User: The target is a nuclear transport factor 2 family protein from an unclassified Bradyrhizobium, possibly just one domain of it.

Target sequence: MIERSHSDESAATIRELRSLSNVAIASREIQDILAIMHEDIKVITSYGKVHDGVGDAGQAFAKAFADPDFVTYLRQPLSIDVQGLEAAEVGNWSGEWKKEKIGGTYLARWSRGAKGWLVVAELFIPSARTSLGLS

Starting nanobody, numbered sequentially along the chain: QVQLQESGGGLVQPGGSLRLSCAASGSDISNLNVGWYRQAPGKQREPVAISTRSGYIFYAEPVKGRFTISRDNAQNKVYLQMNSLKPEDTAVYYCWLFSRSTQRSSWGQGTQVTVSS

Folding the sequences together gives this model.
């Protein structure tokens, strides 16, 4: 199926960009984290706080990196559905600190423009449980 | 135009070691993100190790402490040293290059790694 091969390439690109974002977070490279974000990105955190714009997102990462207990965030795509120049990503996220790991499900919207695929919105939903560790 | 050739796969006993090599041609890897992905039967292709253009290195959790990625920009090669191999490491391993500026990737044809008695 010809049209499916173009969508498969776009989904693969988005997975690769997400992998590089995970590397950038682990490496504290804010510029590389922001490089996949649209300037007008909207992020709803697992606490319900809204970050509006890539600058606000960057400050949130800078604040996380200033915490000496912070280890990393990880975003792992489960599915990516591409429709033309738009894509929907569903995945699992985790946040890790030295004494705590939390996680849940996220949704992300991607759009392809002149600069390639960029994340335009993210929603992080926390897991409802949790005992002594992450699940 | 970019071509990737993996080598170094094979059959090895648990606890053994292998060194994968990837020779790139048609592009200079010094400005690229490079890495290794793997795909086991019935599973999605997953990242194993990534060396970014800026020199940062990422390892997937199951391989931390056992695998080491390196690159030789002068020879245009990427390596994966795989120690303390386990049966769950059995997969086809793919060399991977990615340009952030074009958002284009290149993949090798893969090399089989089988860890079995």
């Amino acid at each position: 199926m010809i049209e499916r091969s173009h969508s498969d390439e776009s989904a693969a690109t988005i997975r690769e960009l997400r992998s590089l974002s995970n590397v950038a977070i682990a490496s504290r490279e804010i510029q590389d984290i922001l490089a996949i974000m649209h300037e007008d990105i909207k992020v709803i955190t697992s606490y319900g706080k809204v970050h509006d714009g890539v600058g606000d997102a960057g400050q949130a990462f800078a604040k996380a990196f200033a915490d000496p207990d912070f280890v990393t965030y990880l975003r792992q795509p489960l599915s990516i559905d591409v429709q033309g120049l738009e894509a929907a990503e569903v995945g699992n996220w985790s946040g890790e600190w030295k004494k705590e790991k939390i996680g849940g499900t996220y949704l992300a919207r991607w759009s392809r423009g002149a600069k390639g695929w960029l994340v335009v919105a993210e929603l992080f939903i926390p897991s409802a449980r949790t005992s002594l560790g992450l699940s | 135009q970019v071509q990737l050739q993996e080598s170094g796969g094979g059959l090895v006993q648990p606890g053994g070691s292998l060194r994968l090599s990837c020779a790139a041609s048609g592009s200079d890897i010094s400005n690229l993100n490079v890495g290794w992905y793997r795909q086991a039967p019935g599973k999605q292709r997953e990242p194993v190790a990534i060396s970014t253009r800026s020199g940062y290195i990422f390892y997937a959790e199951p391989v931390k402490g056992r695998f080491t990625i390196s690159r030789d920009n002068a020879q245009n090669k990427v390596y994966l040293q795989m120690n303390s191999l386990k049966p769950e490491d059995t997969a086809v391993y793919y060399c991977w290059l990615f340009s952030r500026s074009t958002q284009r990737s290149s993949w090798g044809q893969g090399t089989q790694v089988t860890v079995s008695s």

Advisor: Everything said here about binding comes from computed structures and outcomes, not from measurements.

User: The first step is F98Q/S105I in the binder's CDR3. What does it do?

Advisor: F98 lies against the target's helical residues E16, L17 and L20, and S105 hydrogen-bonds to E16. The predicted effect is strongly negative. The variant has no reliable pose, so its contacts are unknown. A polar glutamine probably suits the leucines poorly, and isoleucine cannot form serine's side-chain hydrogen bond, but either could be responsible.

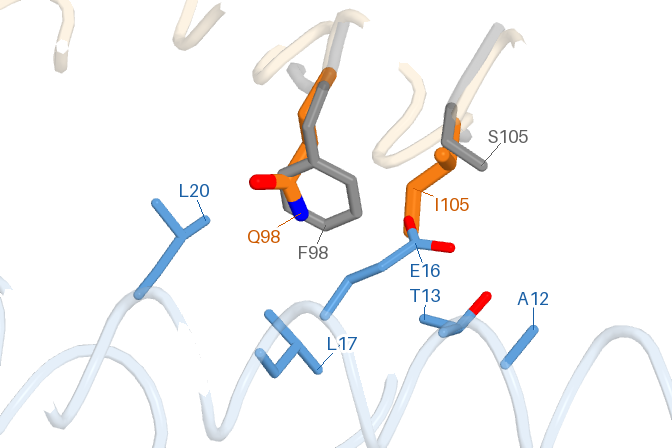
F98Q/S105I laid onto the earlier pose near target E16, L17 and L20, with old side chains gray, new ones orange and target residues blue. These views use one predicted model apiece and draw its polar contacts as dashes; the text goes by what most predictions agree on, which may be fewer bonds.

User: What about S54V/F58I in CDR2?

Advisor: S54 only grazes the target's D32, while F58 rests on its V23. This variant badly underperforms the starting design in silico, and again cannot be placed with confidence. Branched isoleucine may cover V23 less well than a flat ring, or valine may be unwelcome beside the charged D32.

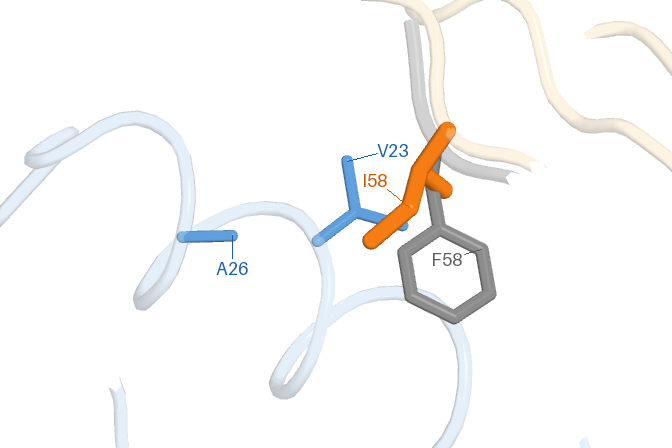
F58I beside target V23 and A26.

User: And F58L/R100H?

Advisor: Besides F58's contact with V23, this alters R100 in CDR3, which forms a salt bridge with the target's D32. By the model, the variant is far less likely to bind. L58 hardly reaches V23, and H100 just brushes D32 and A35. The pose shifts: binder R53 pairs with D32 and S54 bonds to E29, but N33 leaves L20, and I50 and T52 leave V23. Losing that nonpolar contact plausibly outweighs the polar gains.

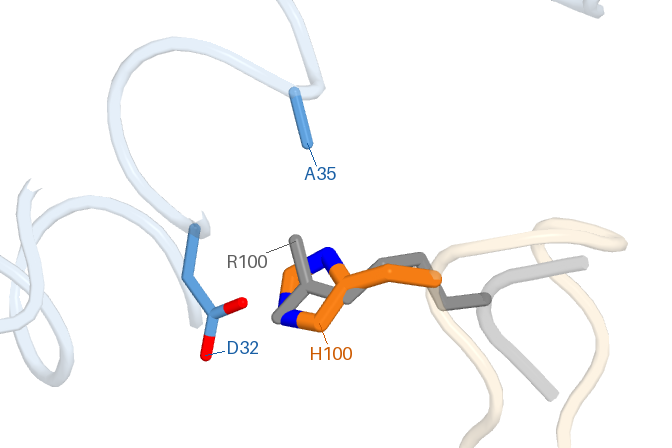
R100H near target D32 and A35.

User: How does T52A/Q103K fare?

Advisor: T52 in CDR2 touches the target's V23. Q103 in CDR3 fits against L17, G116 and W117 and hydrogen-bonds to the W117 backbone. The pair is far inferior by the score. A52 scarcely meets V23, and K103 loses the backbone bond, only skimming A35 and K115. The binder moves, gaining an R53 salt bridge to D32 but pulling Y56 off E29 and F98 off E16. Q103 may be an anchor that lysine cannot replace, though the mutations are not separated.

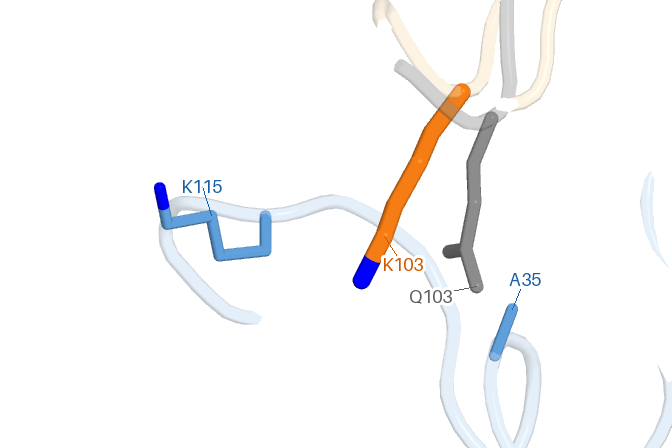
Q103K near target A35 and K115, with the old binder laid onto the new pose.

User: What happens with I57T/F58Y?

Advisor: Both are in CDR2, where I57 has no lasting target contact and F58 sits on V23. The variant outperforms the starting design in silico and becomes the best design so far. T57 stays off the target, and Y58 keeps the V23 contact. Binder Y56 gives up E29 and meets V23, while T52 loses its hold there. Two rings sharing that valine may help, but neither mutation can be credited alone.

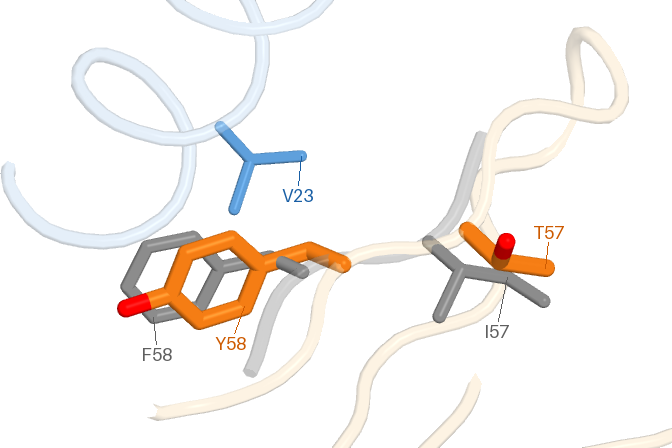
I57T/F58Y with target V23.

User: From there, what does Y56H/Y58M do?

Advisor: Y56 covers the target's V23, A26 and S27, and Y58 covers V23. The predicted effect is roughly neutral, so the best design so far stands. H56 hydrogen-bonds to S27 and E29, and M58 touches N22 and V23. Binder T52 regains V23, and W96 bonds to E16. These gains may simply balance the lost tyrosine contacts.

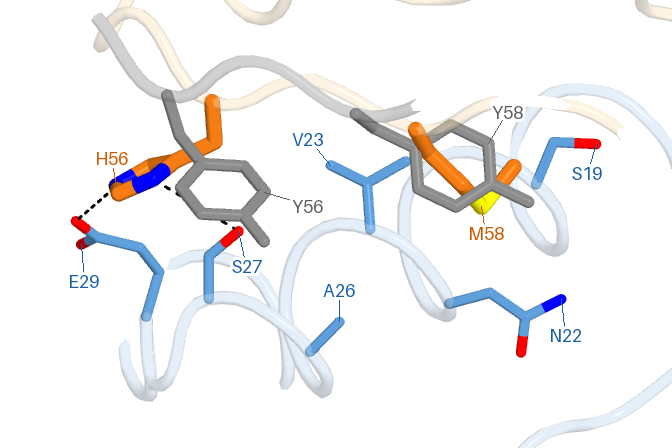
Y56H/Y58M among target N22, V23, A26, S27 and E29.

User: What about R53N alone?

Advisor: In the best design so far, R53 of CDR2 forms a salt bridge with the target's D32. The mutant is more likely to bind, by the model, and is carried forward. N53 makes no steady contact, but binder S54 now hydrogen-bonds to D32 and Y56 returns to E29. The salt bridge is evidently dispensable, and a shorter, neutral side chain may let the loop settle better.

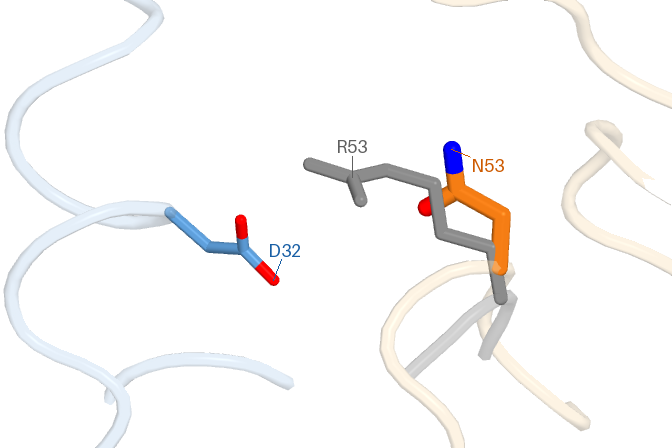
R53N near target D32.

User: And T52L/S99N?

Advisor: T52 makes only slight contact with the target's V23, and S99 in CDR3 has no regular partner. The variant is much inferior by the score. L52 and binder I50 both press on V23, N99 remains free, and S54 loses its bond to D32. Leucine may crowd CDR2 despite the added contact, although a cost from N99 cannot be excluded.

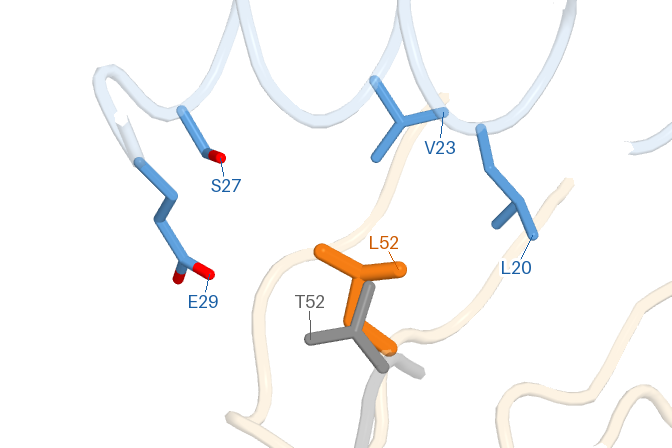
T52L near target L20, V23, S27 and E29.

User: How does T57P/F98M turn out?

Advisor: T57 grazes the target's S27, and F98 lies over E16, L17 and L20. The predicted effect is positive, and both mutations join the best design so far. M98 touches the same residues, while P57 has no steady contact. Binder Y56 trades E29 for a hydrogen bond to the A26 backbone, framework W107 meets E16, and S54's bond to D32 disappears. Flexible methionine may fit the helix more closely, and proline may stiffen CDR2.

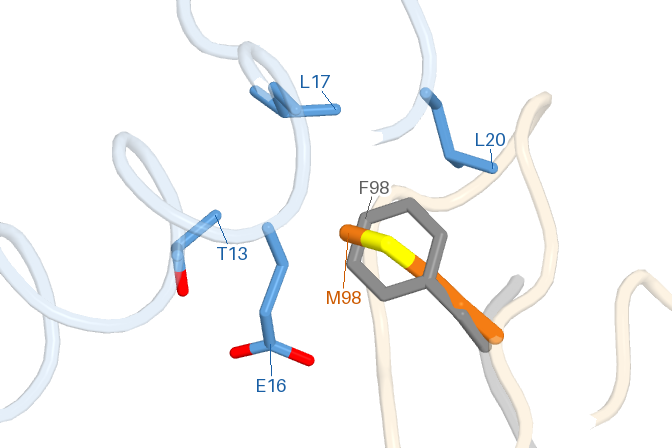
F98M against target E16, L17 and L20.

User: What comes of Y56M/Q103E?

Advisor: Y56 bonds to the target's A26 backbone and leans on S27, while Q103 touches L17, G116 and W117. The model finds this variant much less likely to bind. M56 has only a backbone hydrogen bond to S27, and binder Y58 loses A26. E103 keeps the W117 backbone bond and touches T13 and G116, but leaves L17. The missing tyrosine or a new charge near a nonpolar patch could each explain the drop.

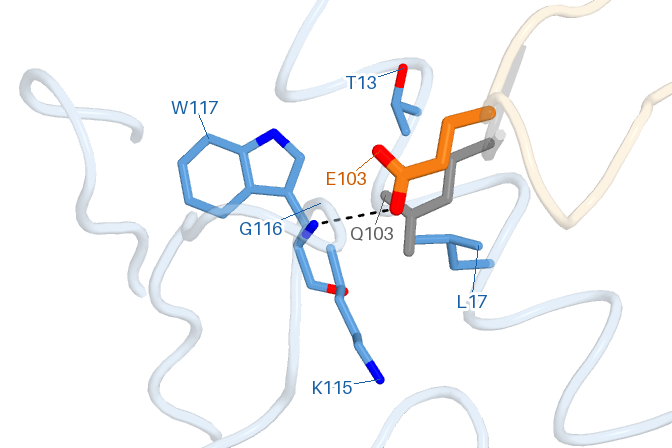
Q103E near target T13, L17, G116 and W117.

User: And Y58H/S105H?

Advisor: Y58 spans the target's V23 and A26, and S105 hydrogen-bonds to E16. In silico, the pair underperforms the best design so far by a wide margin. H105 keeps that bond and rests against E16, and binder I50 gains L20. However, H58 touches only V23, and Y56 loses its bond to A26. Weaker coverage of A26 is a plausible cause, though H105's bulk may matter too.

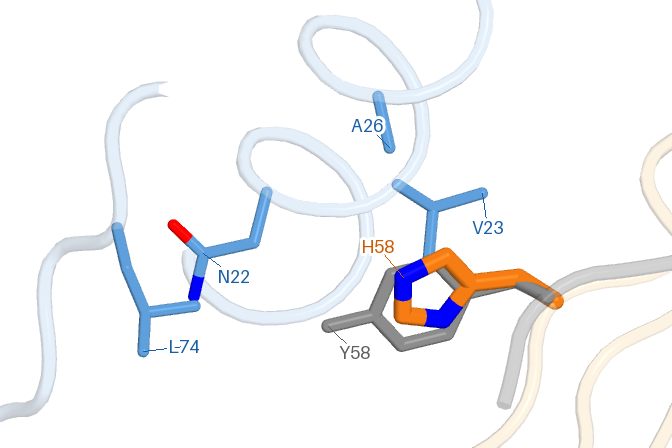
Y58H near target N22, V23 and A26.

User: What does T52S/R100L do?

Advisor: T52 brushes the target's V23, while R100 touches L20 and forms a salt bridge with D32. This variant is superior by the score and becomes the best design so far. S52 still just brushes V23, and L100 lies against D32 and A35. Binder Y56 gains contact with A26, and Y58 with N22. Leucine may serve this spot without arginine's desolvation cost, and serine may give the tyrosines room, but their shares are unknown.

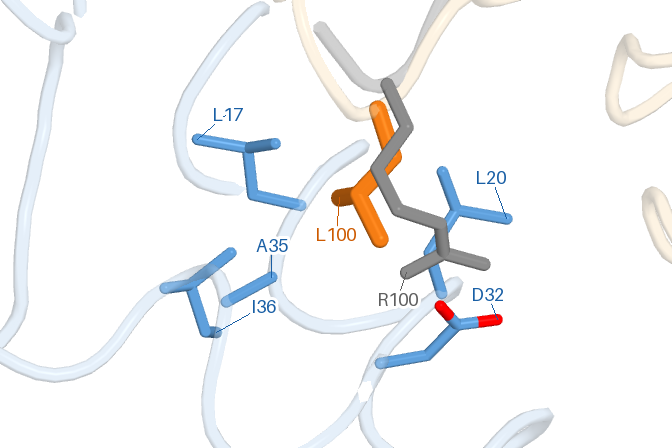
R100L near target L20, D32 and A35.

User: What about I50L/S52L?

Advisor: I50 in CDR2 rests on the target's V23, which S52 hardly reaches. The predicted effect is large and negative. L50 touches S19 and V23, and L52 touches V23 and A24. Yet binder Y56 loses its A26 bond, Y58 leaves N22, and framework Q44 loses a hydrogen bond to R15. Both variants with L52 do poorly, which suggests that bulk here disturbs neighbouring contacts, though it never appears alone.

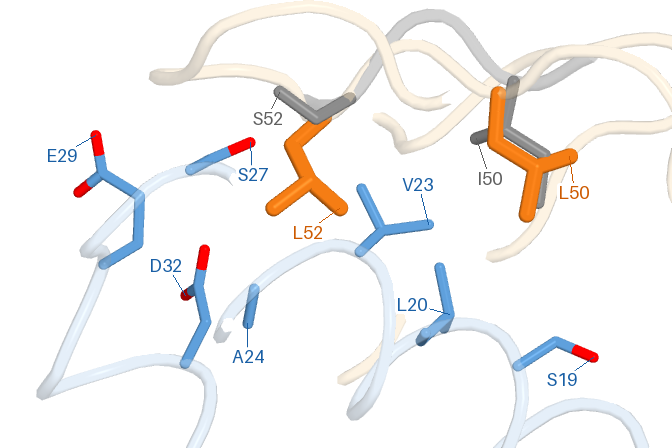
I50L/S52L near target S19, V23 and A24.

User: How does the reversion M98F fare?

Advisor: M98 sits against the target's E16, L17 and L20. Restoring phenylalanine makes the design far less likely to bind, by the model. F98 touches the same residues, so the contacts do not explain the loss. This single mutation does show that methionine is preferred in this background, perhaps because it adapts where a rigid ring cannot.

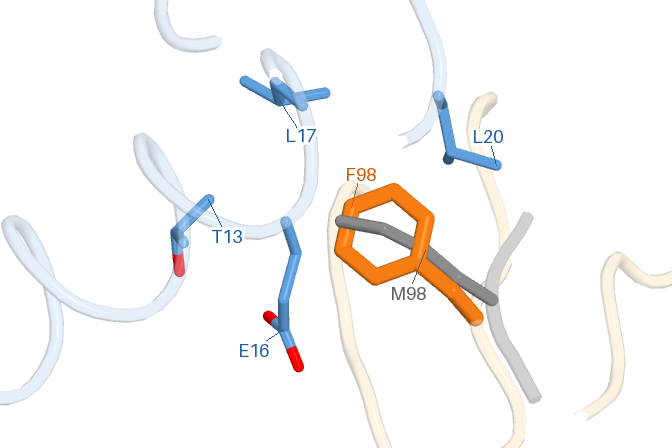
M98F against target E16, L17 and L20.

User: And Y56H/L100R?

Advisor: Y56 lies along the target's A26 and S27 and bonds to the A26 backbone, while L100 touches D32 and A35. The variant greatly underperforms in silico. R100 recovers L20 and the D32 salt bridge, but H56 has only a backbone bond to S27, and binder Y58 loses A26. The salt bridge apparently cannot offset those losses. Since H56 was tolerated alongside M58, it cannot simply take the blame.

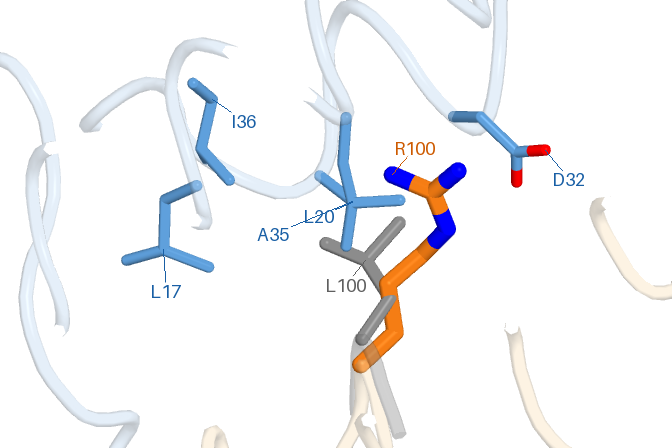
L100R near target L20, D32 and A35.

User: Which design is best overall?

Advisor: The one carrying T52S/R53N/I57P/F58Y/F98M/R100L. It is far superior to the starting design by the score, and its predicted interface is confident.

Its sequence: QVQLQESGGGLVQPGGSLRLSCAASGSDISNLNVGWYRQAPGKQREPVAISSNSGYPYYAEPVKGRFTISRDNAQNKVYLQMNSLKPEDTAVYYCWLMSLSTQRSSWGQGTQVTVSS

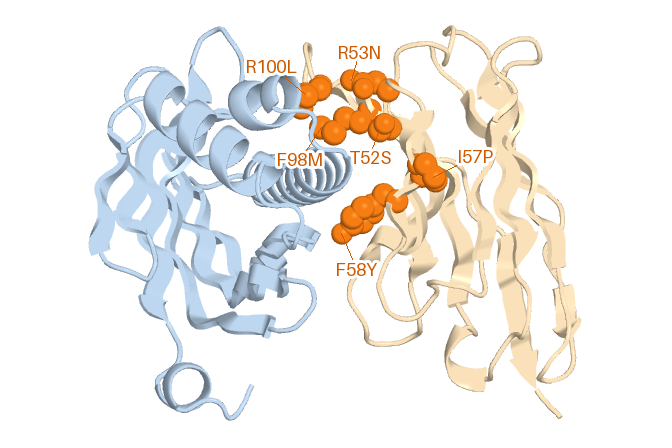
The final complex, with the target pale blue, the binder pale orange and side chains that differ from the start as orange spheres.

User: So what does this target want from a binder?

Advisor: The predictions favor covering its helical surface from E16 to S27 with nonpolar side chains, edged by hydrogen bonds. On the binder, flexible M98 lies over E16, L17 and L20, the best-supported choice, with N33 and W96 also touching L20. I50 meets V23, and tyrosines at 56 and 58 span N22, V23, A26 and S27.

Around that core, W96 and S105 hydrogen-bond to the target's E16, Q44 to R15, and neutral Q103 to the W117 backbone. D32 needs no salt bridge in the model: N53 hydrogen-bonds to it in the final design, and L100 rests against it and A35.

The predictions disfavor arginine at binder position 53 and phenylalanine at 98. On weaker evidence from paired mutations, they also argue against leucine at 52, glutamine at 98, a charge at 103, and isoleucine, leucine or histidine at 58.